Nanobody substitutions at the surface of an acyl carrier protein

The target, an acyl carrier protein from Eubacteriales: MSMEKQFKELVSQYCQVSPDNLKGDSRFREDLDFSSLDFMSFLGELEDEFDIELQQERIVNIRTIDEALSMIQDLQEAS

The starting nanobody: QVQLQESGGGLVQPGGSLRLSCAASGFTLRDNNMYWVRQAPEKGLEWVSTISKGRGSTYYADSVKGRFTVSRDNAKNTLYLQMNSLKPEDAAQYYCAKLGKYRYGRRTHYRGQGTQVTVSS

The site is mostly helical, with the target's hydrophobic L37 and M40 near its acidic D38, E45, E47 and D48. Binder Y35, V37 and W47 cover the hydrophobic patch, while the CDR2 and CDR3 loops reach the acids. Numbering is sequential along each chain. All structures are modelled, and all binding effects are predicted from them rather than measured. Each mutant is made from the current lead, initially the starting nanobody, and its substitutions are kept only if it comes out ahead.

1. What does L99N do in CDR3? Prediction: computed binding goes down sharply. Leucine rests against target E45, whereas the asparagine mutant cannot be placed reliably. A short, polar amide may be a poor substitute for that packing.

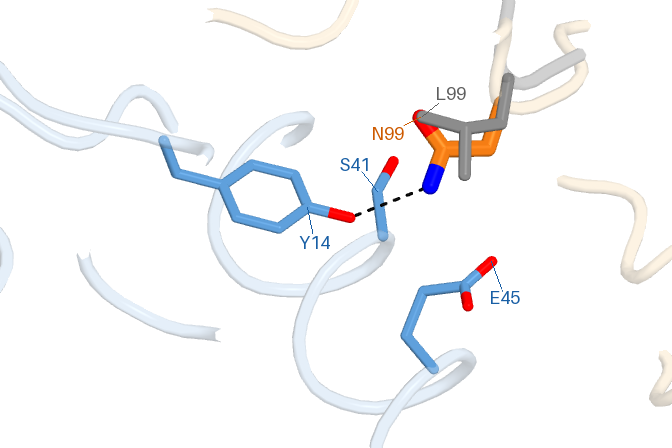
L99N near target Y14, S41 and E45, with the old side chain gray, the new one orange and target residues blue. Throughout, dashed lines are the polar contacts of just the one model drawn; only those that persist from model to model count as bonds in the text.

2. How does K53V+S57M fare in CDR2? Prediction: it scores far below the current lead. Binder K53 forms a salt bridge with target D48, and S57 grazes target E53. The mutant's position is uncertain. Losing a positive charge beside an acid is a plausible cost, but the substitutions cannot be separated.

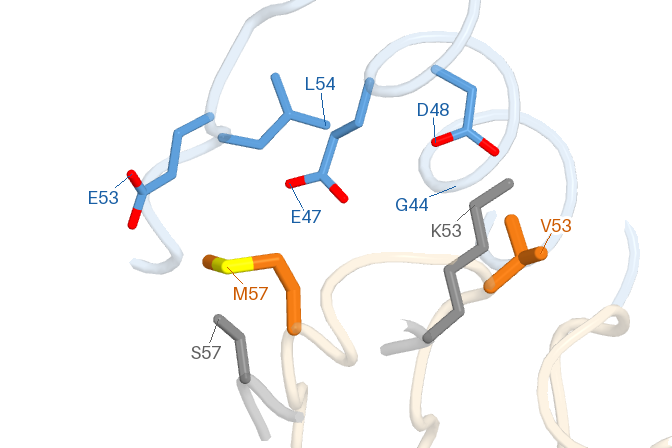
K53V+S57M near target E47, D48 and E53.

3. What about S57G+H109L, spanning CDR2 and CDR3? Prediction: it comes out far behind. Binder H109 lies against target L37 and hydrogen-bonds to target S41. Leucine cannot make that bond, glycine adds flexibility, and no dependable complex emerges.

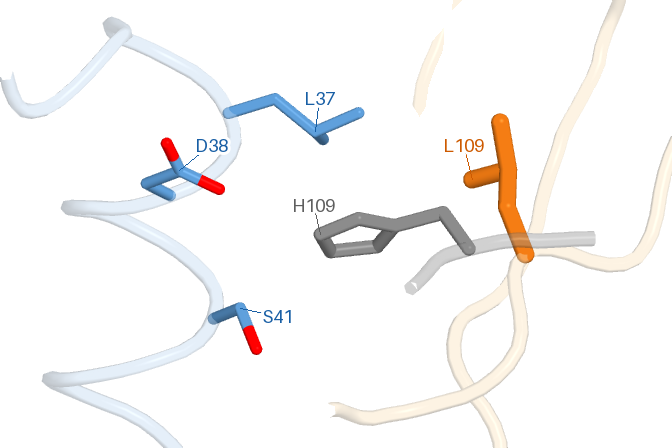
H109L near target L37, D38 and S41.

4. And H109L alone? Prediction: it also scores far below the current lead, again without a clear placement. This substitution is sufficient for the loss, suggesting that hydrophobicity cannot replace histidine's ring or its hydrogen bond to target S41.

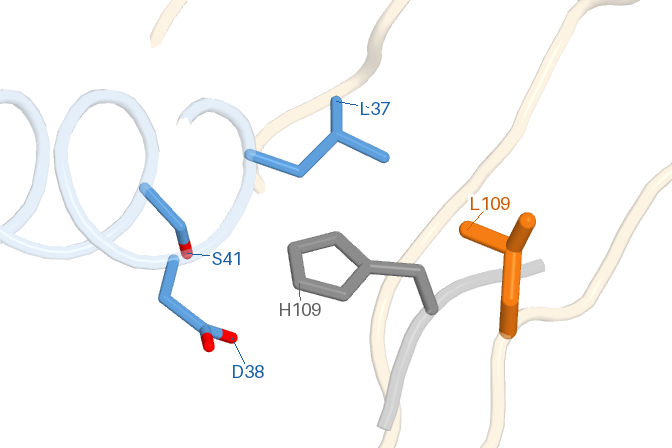
H109L beside target L37, D38 and S41.

5. What follows from Y102S+H109S in CDR3? Prediction: the pair is computed to be strongly unfavorable. It removes the rings that meet target Q13 and L37, and the binding mode is unresolved. Serine may be too small at one or both positions.

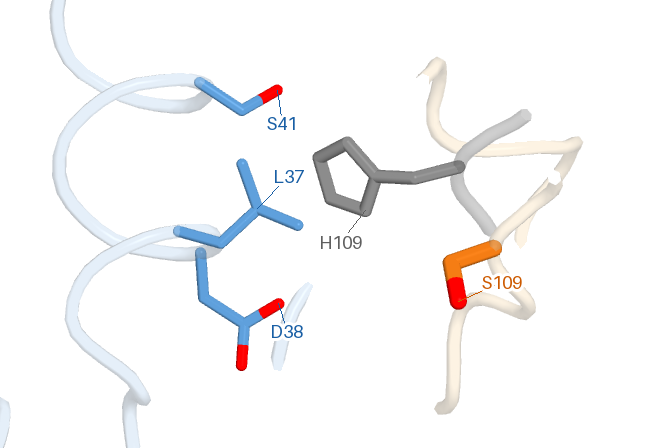
H109S near target L37, D38 and S41.

6. How does S52T+R106F compare? Prediction: computed binding drops steeply. In CDR3, R106 forms a salt bridge with target D38 and a hydrogen bond to the target Y14 backbone, while S52 in CDR2 only brushes target E47. Phenylalanine lacks arginine's polar groups, but with paired changes and no reliable structure, the cause stays open.

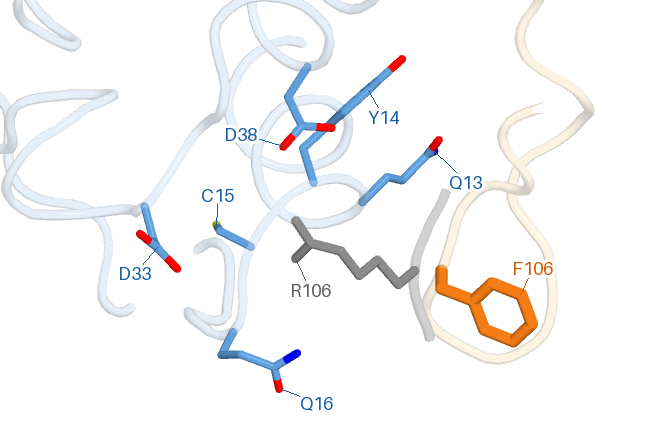
R106F laid onto the current lead's pose, near target Y14 and D38.

7. Where does T50V+R107Y land? Prediction: far behind. CDR3's R107 hydrogen-bonds to target Q13, including backbone to backbone, and leans on target Y14; CDR2's T50 hardly reaches target M40. The mutant has no settled orientation, perhaps because tyrosine disturbs that loop pairing, though valine may contribute.

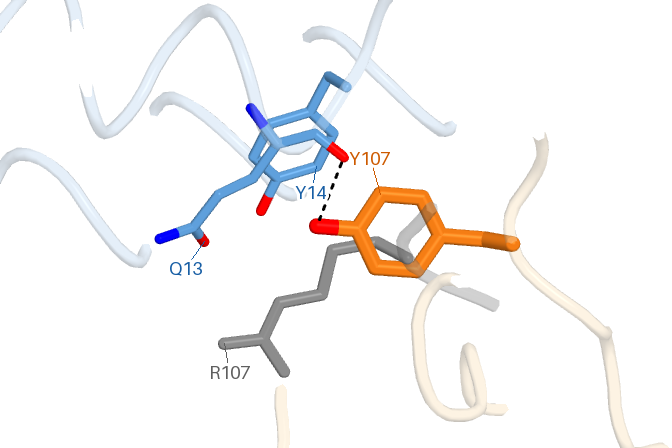
R107Y near target Q13 and Y14.

8. What does H109Y do? Prediction: computed binding goes up, and this mutant becomes the current lead. Tyrosine keeps the packing against target L37, lies against S41 instead of hydrogen-bonding to it, and makes a hydrogen bond to target D38. A ring tipped with a hydroxyl seems to suit a spot where a hydrophobic residue adjoins an acid.

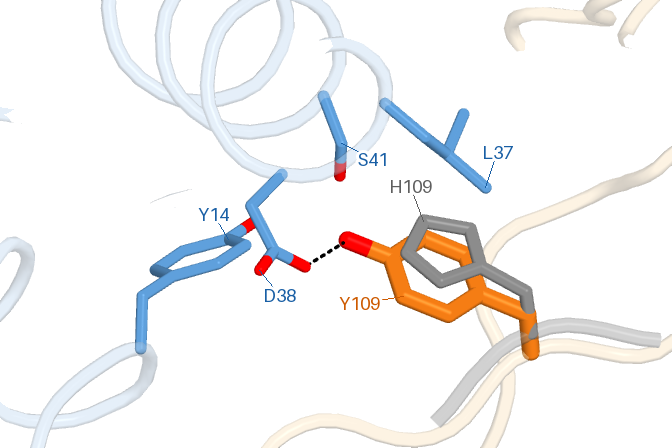
H109Y among target Y14, L37, D38 and S41.

9. What happens with Y35Q+Y59V, in CDR1 and CDR2? Prediction: it scores far below the current lead. Binder Q35 still meets target L37 and bonds to its backbone, but gives up packing on target M40 and S41. Binder V59 touches target M40, Q56 and I59, yet loses tyrosine's hydrogen bonds to target E47 and the L54 backbone. Elsewhere in the binder, W47 and R107 lose backbone hydrogen bonds and L99 leaves target E45. New contacts from binder N33 and K53 apparently do not compensate.

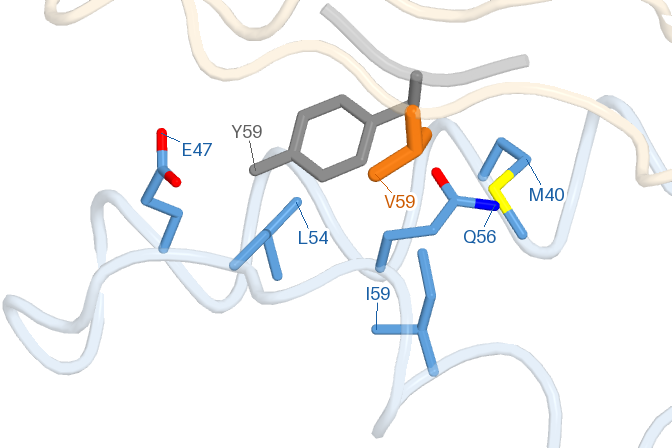
Y59V near target M40, E47, L54, Q56 and I59.

10. How about Y102F+Y109V? Prediction: computed binding falls a long way. No trustworthy arrangement is found. Phenylalanine retains a ring to offer target Q13, while valine lacks both the ring and the hydroxyl that bonds to target D38, making it the likelier, though unproven, cause.

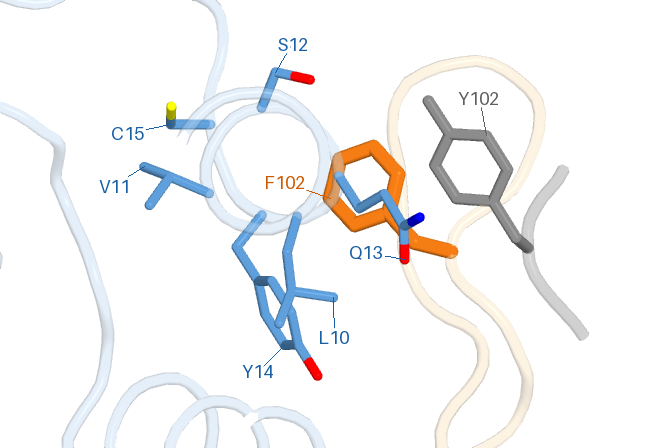
Y102F laid onto the current lead's pose, near target S12, Q13 and Y14.

11. What is the effect of R107S+Y109I? Prediction: it comes out far behind. The original side chains engage target Q13 and Y14, and target L37, D38 and S41, respectively. Smaller replacements may fail to span these surfaces, although the modelled complex is too uncertain to tell.

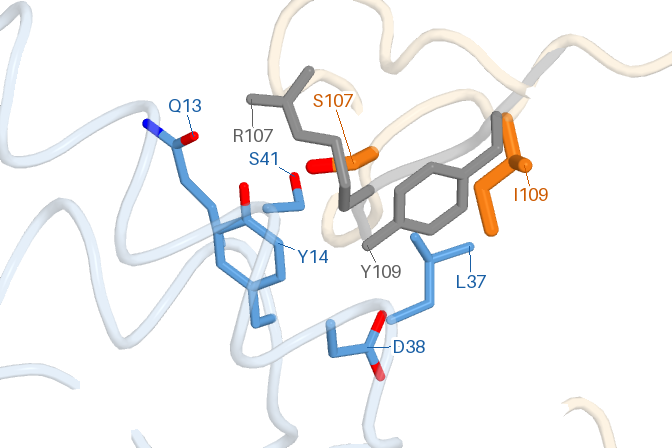
R107S+Y109I laid onto the current lead's pose, near target Q13, Y14, L37 and D38.

12. And Y109E by itself? Prediction: it is computed to be highly unfavorable, with no convincing placement. Glutamate removes the ring from target L37 and would bring negative charge toward target D38, probably exchanging a hydrogen bond for repulsion.

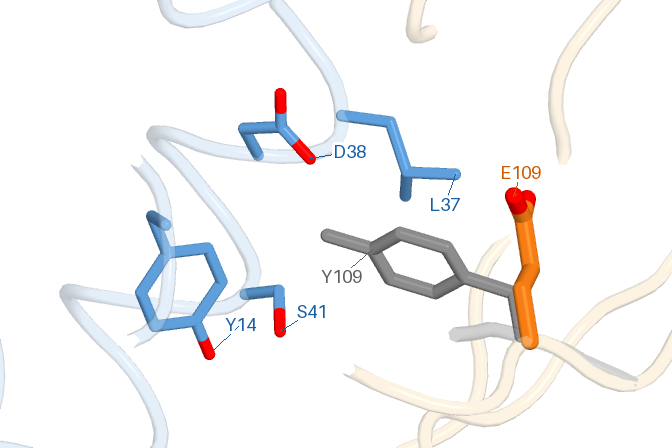
Y109E laid onto the current lead's pose, near target L37, D38 and S41.

13. What does R106F do alone? Prediction: it scores far below the current lead. Arginine now only skims target Q13, so its contacts do not explain why the mutant lacks a defined binding mode. Its charge may matter against this acidic target.

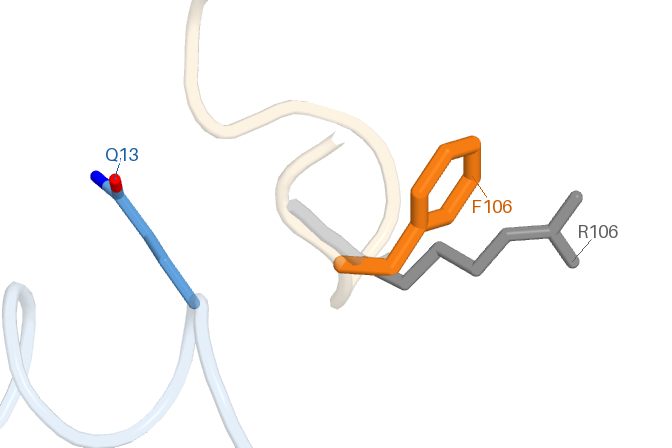
R106F laid onto the current lead's pose, beside target Q13.

14. How does Y102R fare? Prediction: computed binding is essentially unchanged, and the current lead stays. Arginine lies against target Q13 as tyrosine does, so this contact does not appear to require a ring.

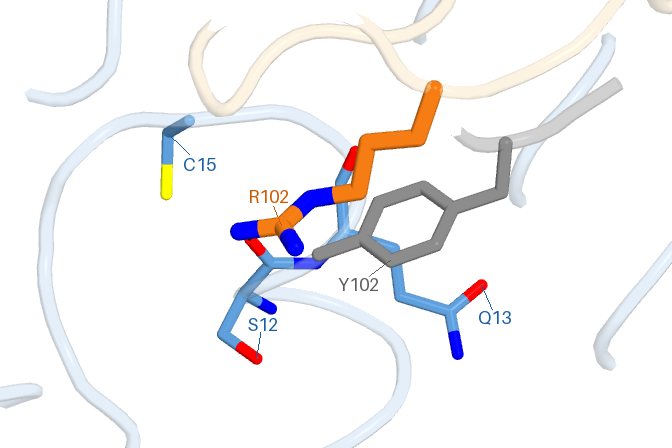
Y102R near target S12, Q13 and C15.

15. What about N33D+S57N, in CDR1 and CDR2? Prediction: the pair falls far behind. Binder N33 lightly touches target G44, E45 and D48, as S57 does target E53. The mutant cannot be positioned with confidence. Aspartate may be repelled by the nearby acids, though it is not tested alone.

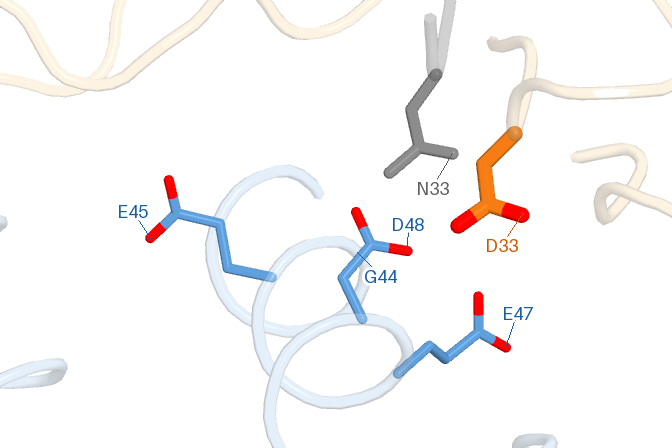
N33D near target G44, E45, E47 and D48.

16. Where does K101D+Y102I, in CDR3, land? Prediction: it comes out ahead, and both substitutions join the current lead. Isoleucine preserves the packing on target Q13, while binder position 101 has no persistent contact before or after. Binder Y104 gains a backbone hydrogen bond to target Q16, and Y35 loses its packing on target M40. The loop may settle differently, but neither substitution can take the credit alone.

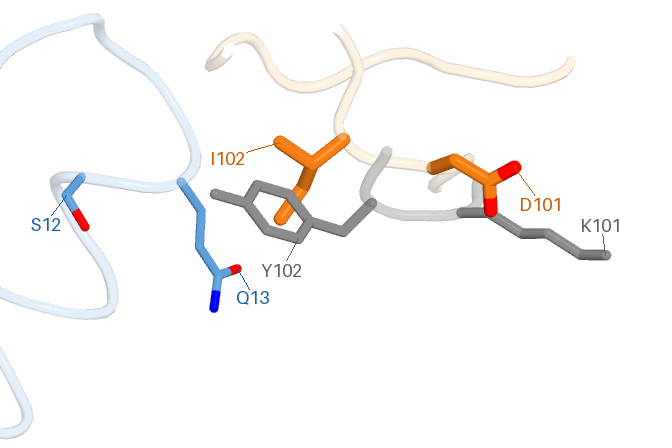
K101D+Y102I near target S12 and Q13.

17. What follows from S57D+L99Y? Prediction: computed binding goes down greatly. Where leucine meets target E45, tyrosine instead contacts target Y14, L37, D38 and S41, hydrogen-bonding to D38. But binder D57 sits near the like-charged target E53, and CDR2 loses R55's salt bridge to that residue, K53's packing on target D48 and Y59's hydrogen bond to target E47. Disruption there may outweigh the new contacts.

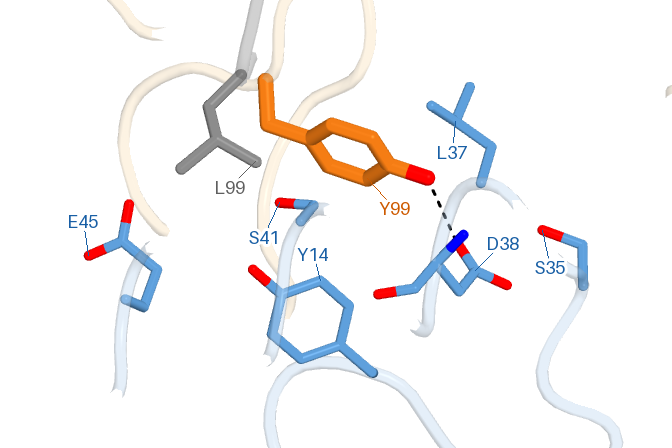
L99Y among target Y14, L37, D38, S41 and E45.

18. How does L29F+N33Y compare in CDR1? Prediction: it scores above the current lead and replaces it. Binder position 33 trades a hydrogen bond to target D48 for one to E47, and packs against target G44 and E47. Glycine's lack of a side chain may leave room for the ring. Binder position 29 makes no lasting contact either way, but could act indirectly. Binder R107 gains a salt bridge to target E45 and loses a hydrogen bond to target Q13; K53's packing on target D48 and Y104's bond to target Q16 also disappear.

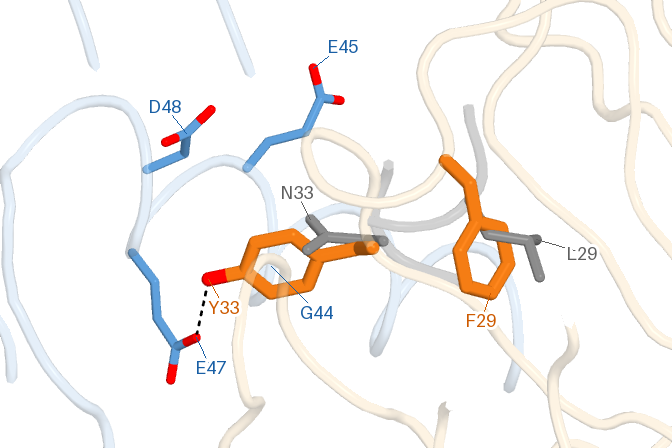
L29F+N33Y with target G44, E45, E47 and D48.

19. What does I102V+Y109R do? Prediction: it is computed to be very unfavorable. Valine trims the side chain beside target Q13, arginine replaces the ring against target L37 and S41, and no reliable complex results. Positive charge near target D38 apparently does not make up for these changes.

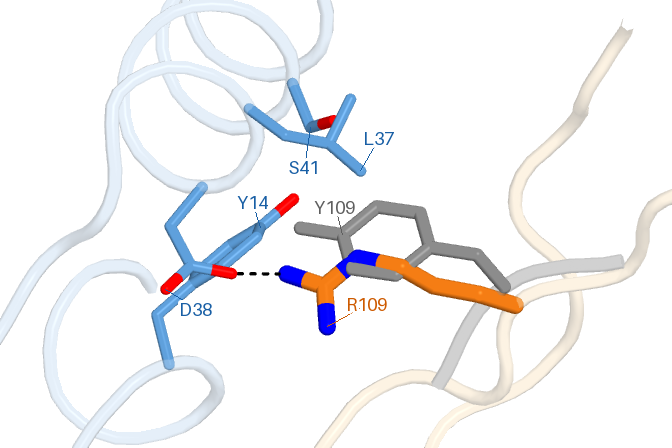
Y109R near target Y14, L37, D38 and S41.

The best design is mutant 18, carrying L29F+N33Y+K101D+Y102I+H109Y. It comes out far ahead of the start in the prediction, with a confidently modelled interface.

Its sequence: QVQLQESGGGLVQPGGSLRLSCAASGFTFRDNYMYWVRQAPEKGLEWVSTISKGRGSTYYADSVKGRFTVSRDNAKNTLYLQMNSLKPEDAAQYYCAKLGDIRYGRRTYYRGQGTQVTVSS

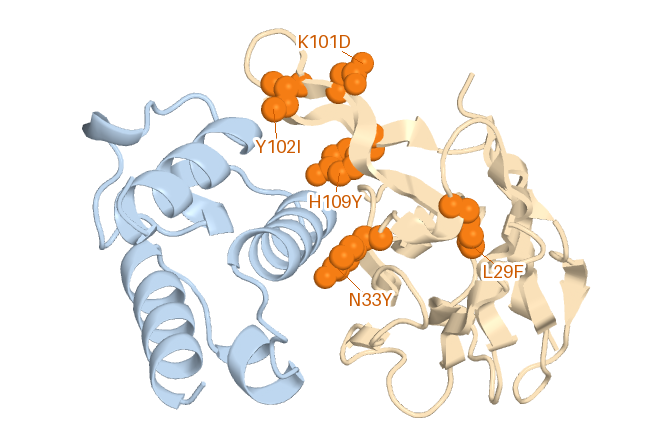
The final complex, with the target pale blue, the binder pale orange and side chains that differ from the start as orange spheres.

What, then, does this target want from a binder? The predictions favor tyrosines that pack on its surface while hydrogen-bonding to its acids: Y109 at target L37, S41 and D38, and Y33 and Y59 around target E47. The evidence is cleanest for Y109, which is tested alone. Binder Y35, V37 and W47 cover target L37, with W47 also reaching M40, and L99 supplies nonpolar packing against target E45. Backbone hydrogen bonds join binder W47, Y60 and R107 to target S36, Q56 and Q13, respectively.

The predictions also favor keeping binder K53 opposite target D48, R107 opposite target E45, and R106 despite its sparse contacts. Binder position 57 retains a small, polar serine that bonds to target E53, while position 102 accommodates tyrosine, arginine or, alongside D101, isoleucine. They argue against replacing the ring at binder position 109 with an aliphatic or charged side chain, and against acids facing the target's own acids at binder positions 33, 57 and 109, though much of that evidence comes from paired substitutions.